Nanobody design against a trypanosomatid acylphosphatase

The starting design is a 124-residue nanobody that rests all three of its binding loops, CDR1, CDR2 and CDR3, on an acylphosphatase from Trypanosomatidae. Every structure and binding effect described here is computed, and none has been measured.

Target sequence: MSVVSPENTTLKLRHIFVTGKVQGVFFRKYTQKTAREYGVTGWVRNTTDGRVEMVAEGTIEQIGFLERWCHSGSPRSSVTAVVADDIPQEEDRHVRRFTSFEIVS

Starting nanobody: QVQLVESGGGLVQAGGSLTLSCVASGRTLSILQVGWFRQAPGKEREFVAAIEWYGTLTNYADSVKGRFTISRDDAKNTVYLQMNSLKPEETAVYYCAAARRYSSSYRPEDFDYWGQGTQVTVSS

Backbone model:
Amino acid sequence: MSVVSPENTTLKLRHIFVTGKVQGVFFRKYTQKTAREYGVTGWVRNTTDGRVEMVAEGTIEQIGFLERWCHSGSPRSSVTAVVADDIPQEEDRHVRRFTSFEIVS
Amino acid sequence: QVQLVESGGGLVQAGGSLTLSCVASGRTLSILQVGWFRQAPGKEREFVAAIEWYGTLTNYADSVKGRFTISRDDAKNTVYLQMNSLKPEETAVYYCAAARRYSSSYRPEDFDYWGQGTQVTVSS
């Protein structure tokens, strides 16, 4: 029996790189749509080395949905790796540091 | 609490270069963005460049794009501003600032911590 605890509502930050055929396939547009559907805030961009980079803010569950989606990616994409790392924080947070999920340059 | 200390300012001839440094200390895990602002006499502080504390995203004011480069050394908690092809109108006090929240507008009021500033003087 799991119990919903305060840490399940705690906001985390994740730094994510996606590798594969992920540029020129609307990956960022689908990322933004998916992030907004799951309540994830942050940003996504194309890197010069051909990857997609994002910072995602949300609960463990919200970010988990986005990260699972990243492994499938947009319809025309072909994802070979998703690398995600926690961004450390000094204290538990319950107030967003990002107001939306934006595609950035 | 975060402390920011700028260095690297000085006098340079027009067309010259300077590198500014901003060392962060204290609760640096609370930082999300670091920016450089400048203030000429009688003017308001204006945005120059910003870098995300986590990740590789940078942004520049249109007036400096292509001439200035912002970068970060994570091991030293230091942000650099490389300024090339300096113009006399870029004479100003340059401030390092840090924000706990992300802002795409880069207004001074969006930044929580400020350094003391370092003077850059570009002579013709």

Residues are numbered sequentially along each chain, without an antibody numbering scheme. CDR1 lies along the target loop that includes Pro88, Glu90, Glu91, Arg97 and Phe98. CDR2 reaches strand residues Trp43, Arg45 and Glu53, while CDR3 meets Trp43, Arg97 and Phe98. Each variant makes one change to the current lead, the best design so far, and is compared with it.

1. What does R27V, in CDR1, do to the starting design? Result: predicted binding is much weaker, and the starting design remains the lead. The binder's Arg27 lies against target Glu90 and forms a salt bridge with Glu91. With valine, no reliable pose emerges. A short, uncharged side chain is probably a poor partner for this acidic stretch.

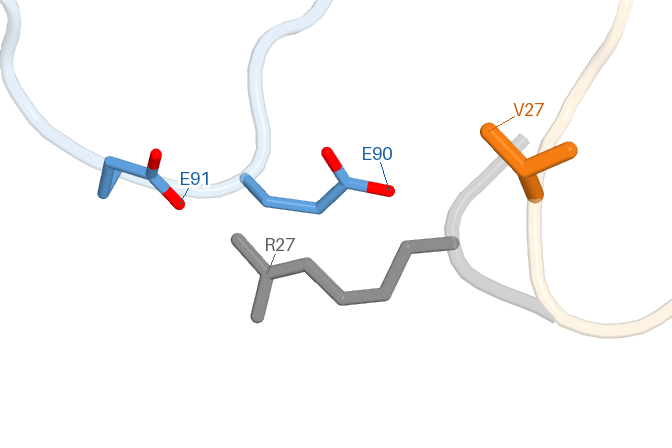
R27V is overlaid on the earlier pose near target Glu90 and Glu91, with the old side chain gray, the new one orange and target residues blue. Throughout, dashed lines are the polar contacts of just the one model drawn; a bond that most other predictions lack is treated as absent in the text.

2. How does L57F, in CDR2, compare? Result: predicted binding is about the same, so leucine stays. Like leucine, phenylalanine rests on target Trp43, Arg45 and Val104, and it also reaches Ser105. The binder's Glu52 gains contact with target Trp43 while its Tyr102 loses it. The site seems to accept a larger hydrophobic group without rewarding it.

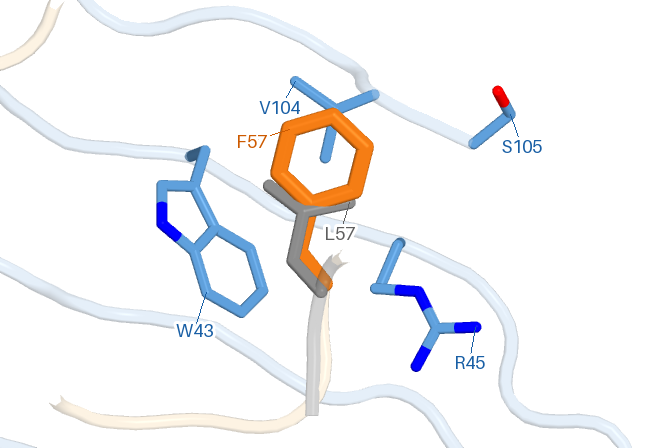
L57F is shown with target Trp43, Arg45, Val104 and Ser105.

3. What follows from R100T, in CDR3? Result: predicted binding is stronger, and this variant becomes the current lead. The binder's Arg100 makes a backbone hydrogen bond to target Arg97, whereas threonine only grazes that residue here. The contacts do not explain the gain, though removing a positive charge near the target's arginine may ease repulsion.

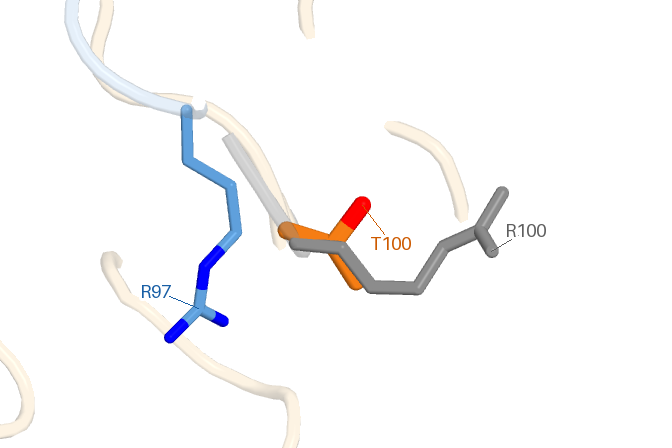
R100T is shown beside target Arg97.

4. How does Y102K, in CDR3, fare? Result: the variant is predicted to bind much more weakly and is dropped. The binder's Tyr102 sits against target Trp43 and Phe98, and its backbone hydrogen-bonds to the backbone of Arg97. Lysine leaves the complex without a dependable pose, plausibly because a flexible, charged chain cannot replace a flat ring among aromatic neighbors.

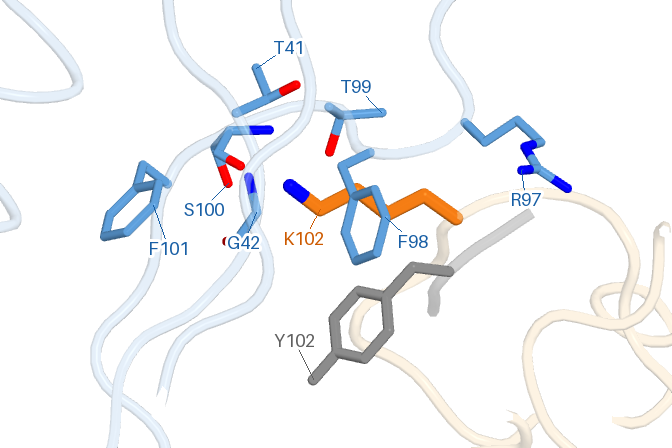
Y102K is overlaid on the earlier pose with target Thr41, Gly42 and Arg97 through Phe101.

5. What is the effect of L29R, in CDR1? Result: predicted binding strengthens, making this the current lead. Arginine keeps leucine's contacts with target Pro88 and Glu90, including a backbone hydrogen bond to Glu90, and adds Gln89. The binder's Arg27 gives up a salt bridge that it makes with target Glu90 in the preceding lead. Longer reach and a positive charge near the acidic loop may outweigh that loss.

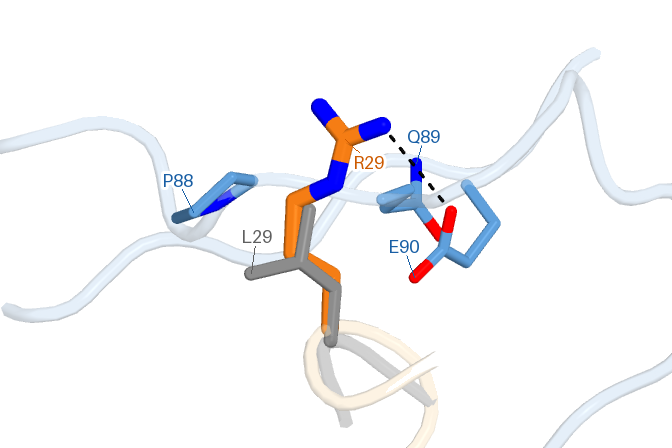
L29R is shown with target Pro88, Gln89 and Glu90.

6. What happens with Y102E? Result: much weaker binding is predicted, and tyrosine stays. No trustworthy pose replaces the one in which the binder's Tyr102 meets target Trp43, Phe98 and Arg97. Since glutamate and lysine carry opposite charges and fare alike, the lost ring is a likelier cause than the sign of the charge.

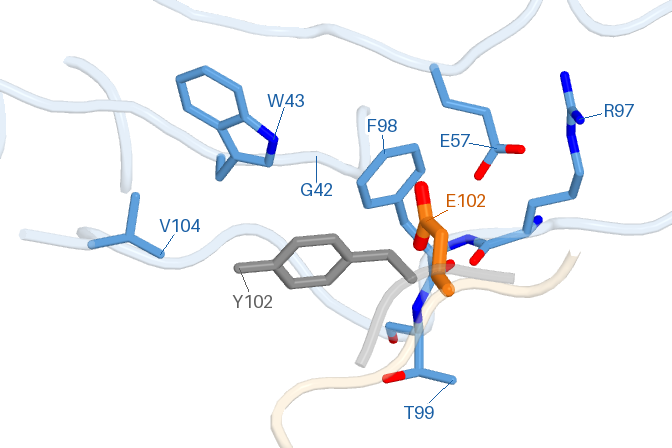
Y102E is overlaid on the earlier pose with target Gly42, Trp43, Glu57, Arg97, Phe98, Thr99 and Val104.

7. Where does S30N, in CDR1, leave the design? Result: predicted binding hardly moves, and serine is kept. Asparagine preserves serine's backbone hydrogen bond to target Arg97, touches Glu90 and adds a hydrogen bond to Arg93. A new polar contact need not pay, perhaps because both partners must give up bonds to water to form it.

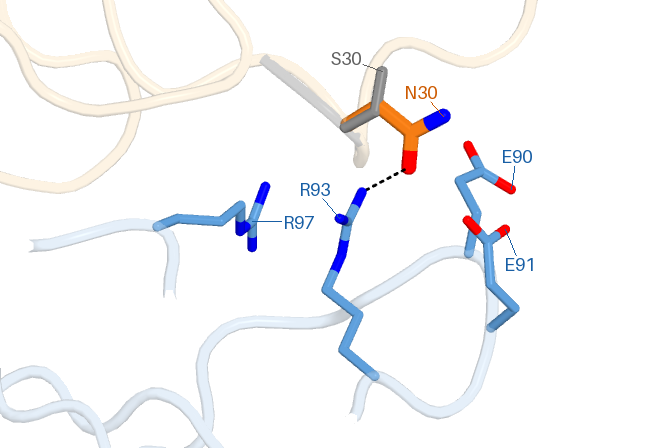
S30N is shown with target Glu90, Glu91, Arg93 and Arg97.

8. What does T28I, in CDR1, do? Result: there is no appreciable shift in predicted binding, so the lead stands. The binder's Thr28 makes a backbone hydrogen bond to target Glu90, while isoleucine merely brushes that residue. This bond appears dispensable, possibly because neighboring binder residues also hold the target's Glu90.

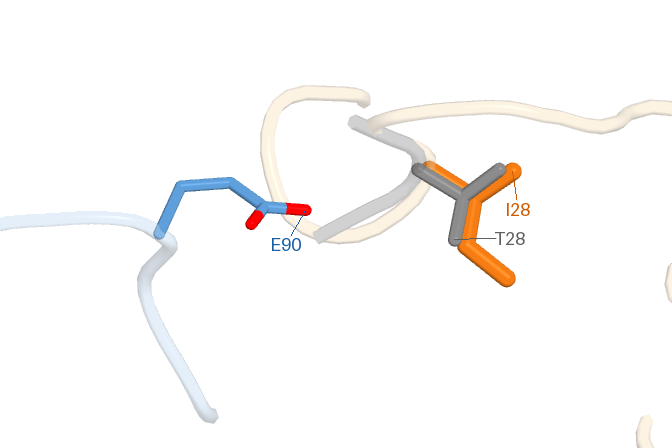
T28I is shown beside target Glu90.

9. How does Y102R compare with the current lead? Result: predicted binding is weaker, and the change is discarded. Arginine retains tyrosine's contacts with target Trp43 and Phe98 and the backbone bond to Arg97. Its flat guanidinium group may partly imitate a ring, which would explain why it costs less than lysine or glutamate. Placing a charge in this aromatic patch probably still carries a penalty.

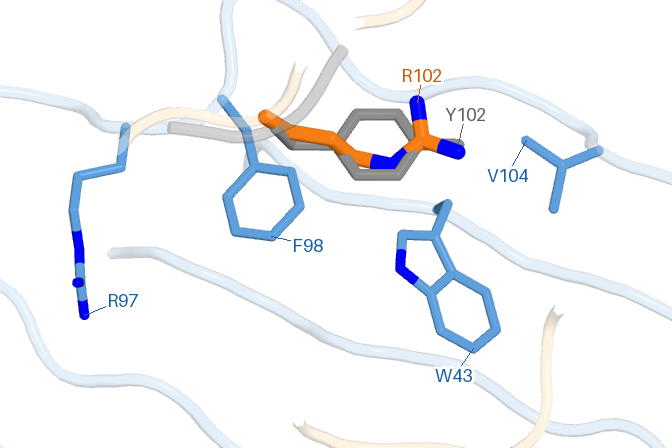
Y102R is shown with target Trp43, Arg97, Phe98 and Val104.

10. What comes of R27S? Result: the prediction is for weaker binding, so arginine stays. Serine loses the salt bridge to target Glu91 and scarcely reaches Glu90, and the binder's Arg29 loses touch with target Gln89. Together with valine, this suggests that the position benefits from length and positive charge. The two variants come from different leads, so their losses are not directly comparable.

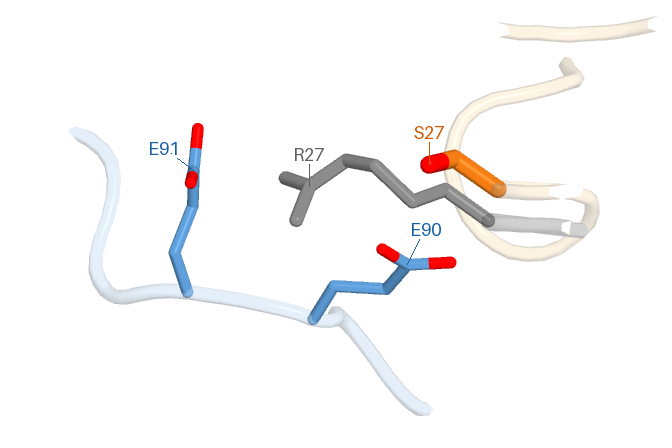
R27S is shown with target Glu90 and Glu91.

11. What is the effect of L57I? Result: predicted binding is far weaker, and leucine is retained. Isoleucine still touches target Trp43, Arg45 and Val104, but other contacts slip. The binder's Tyr54 leaves target Pro88, its Thr56 loses a backbone hydrogen bond to target Glu53, and its Tyr102 leaves target Trp43. Unlike leucine and phenylalanine, isoleucine branches right next to the backbone, which may shift how CDR2 sits.

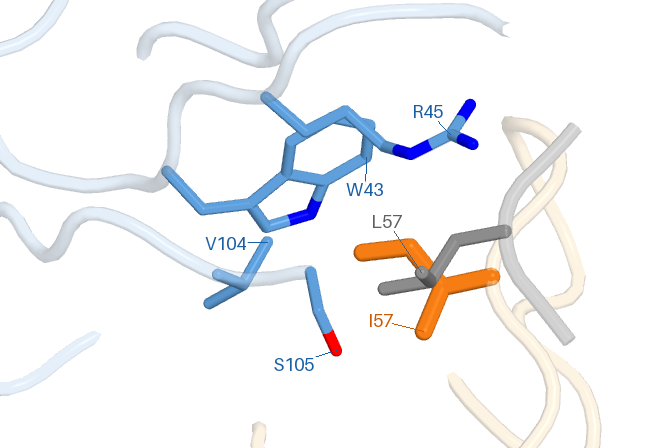
L57I is shown with target Trp43, Arg45, Val104 and Ser105.

12. How does L32E, in CDR1, fare? Result: binding is predicted to be much weaker, leaving the lead in place. The binder's Leu32 nestles against target Arg97 and Phe98, and with glutamate no convincing pose is found. Although an acid could in principle pair with that arginine, the spot seems to need a nonpolar surface.

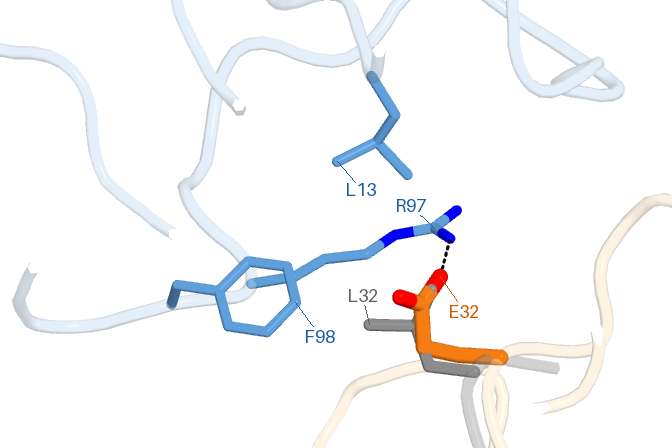
L32E is overlaid on the earlier pose with target Leu13, Arg97 and Phe98.

13. And what of L32H? Result: this variant is set aside with much weaker predicted binding. Histidine also yields no reliable pose in place of leucine's fit against target Arg97 and Phe98. It is mostly uncharged at neutral pH, so negative charge is unlikely to be the whole problem. Polarity or shape could account for both results.

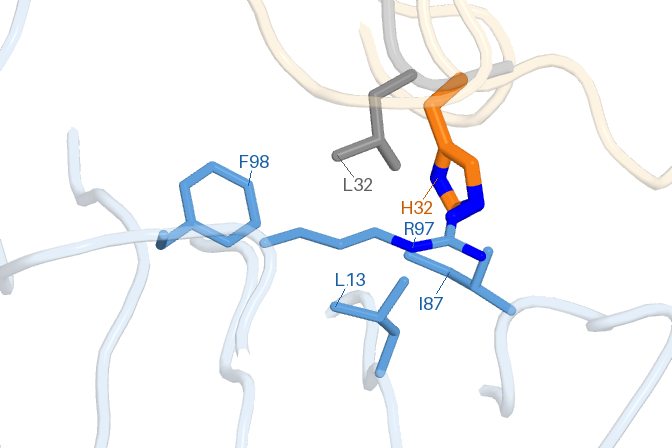
L32H is overlaid on the earlier pose with target Leu13, Ile87, Arg97 and Phe98.

14. What does E52F, in CDR2, do? Result: predicted binding is stronger, and the variant takes over as the current lead. The binder's Glu52 makes only glancing contact with target Trp43, whereas phenylalanine settles against Trp43, Val55 and Phe98. The likely benefit is that a nonpolar ring now covers a hydrophobic patch that the acid left largely unused.

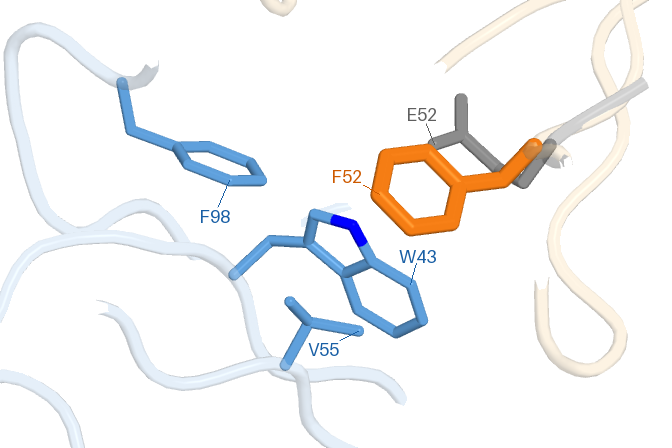
E52F is shown with target Trp43, Val55 and Phe98.

15. What follows from F52T? Result: predicted binding weakens, so phenylalanine is carried forward. Threonine hardly reaches target Trp43 and gives up Val55 and Phe98, while the binder's Thr28 loses its backbone bond to target Glu90. Threonine is uncharged too, which suggests that phenylalanine's advantage involves filling the patch as well as removing the acid.

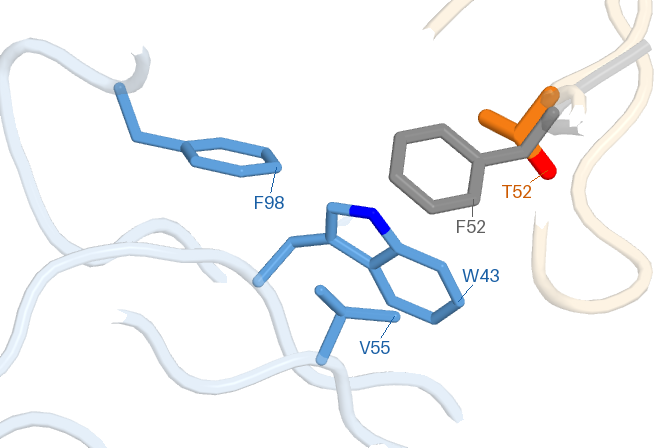
F52T is shown with target Trp43, Val55 and Phe98.

16. How does L57I fare now that the binder carries Phe52? Result: predicted binding is again far weaker, and the lead is unchanged. Isoleucine keeps target Trp43, Arg45 and Val104. However, the binder's Phe52 and Tyr54 lose target Val55 and Pro88 respectively, and its Thr28 loses the backbone bond to target Glu90. The repeat in a second background supports the idea that this side chain's shape affects how its neighbors sit.

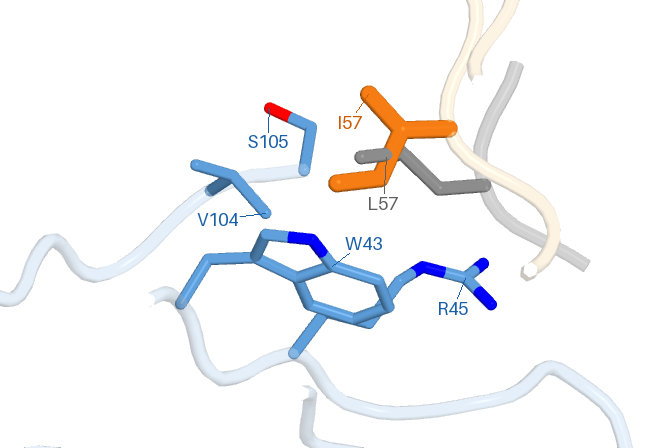
L57I, in the design carrying binder Phe52, is shown with target Trp43, Arg45, Val104 and Ser105.

17. What happens with L57P? Result: the variant is dropped, with far weaker binding predicted. Proline touches target Trp43, Arg45 and Val104 as leucine does, yet the binder's Thr28, Phe52 and Tyr54 lose the same contacts as in the previous variant. Proline's ring restricts the backbone, so it and isoleucine may both interfere with a loop shape that leucine and phenylalanine allow.

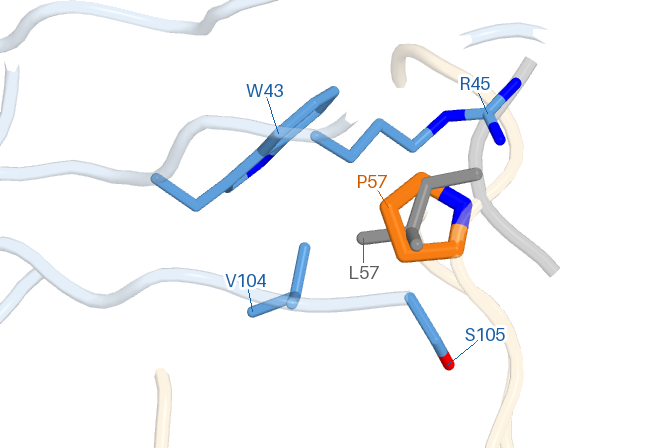
L57P is shown with target Trp43, Arg45, Val104 and Ser105.

18. What is the effect of G55K, in CDR2? Result: weaker binding is predicted, and glycine stays. The binder's Gly55 lightly touches target His15 and Glu53. Lysine makes fuller contact with His15, but the binder's Thr56 loses its hydrogen bonds to target Glu53, and its Leu57 loses target Arg45. Glycine's small size or backbone freedom probably lets the loop lie close to the strands.

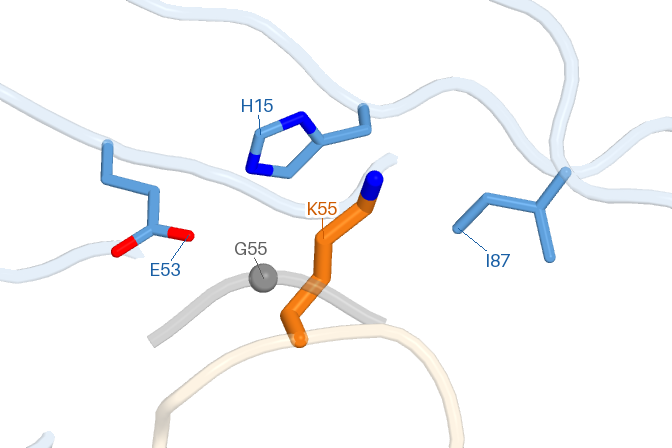
G55K is shown with target His15, Glu53 and Ile87.

The best design overall is the lead from variant 14, which combines R100T, L29R and E52F. Its predicted binding is much stronger than that of the starting design, and its interface is modelled with confidence.

Final nanobody: QVQLVESGGGLVQAGGSLTLSCVASGRTRSILQVGWFRQAPGKEREFVAAIFWYGTLTNYADSVKGRFTISRDDAKNTVYLQMNSLKPEETAVYYCAAATRYSSSYRPEDFDYWGQGTQVTVSS

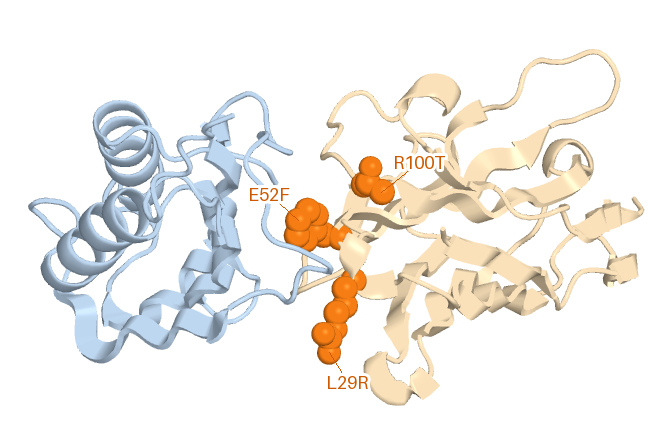
The whole final complex is shown with the target pale blue, the binder pale orange and the side chains that differ from the start as orange spheres.

The predictions favor a binder that matches two kinds of surface on this target. Along the loop from Pro88 to Glu91, they favor long, positive side chains, supplied by the binder's Arg27 and Arg29. Around the target's Trp43, Val55 and Phe98, they favor aromatic rings at binder positions 52 and 102, with a nonpolar leucine at 32 against target Arg97 and Phe98.

Binder position 57 does best with leucine or phenylalanine against target Trp43, Arg45 and Val104. Nearby, glycine at 55 appears to let the binder's Thr56 hydrogen-bond to the target's strands. Threonine is preferred to arginine at binder position 100, and in the final model it too makes a backbone hydrogen bond to target Arg97. Binder positions 28 and 30 tolerate the changes tried.

In the binder, the predictions argue against short, uncharged side chains at 27, polar ones at 32 or 52, charged ones at 102, lysine at 55, and isoleucine or proline at 57. They also favor judging each change by the whole interface, since a residue can keep all its own contacts while its neighbors lose theirs.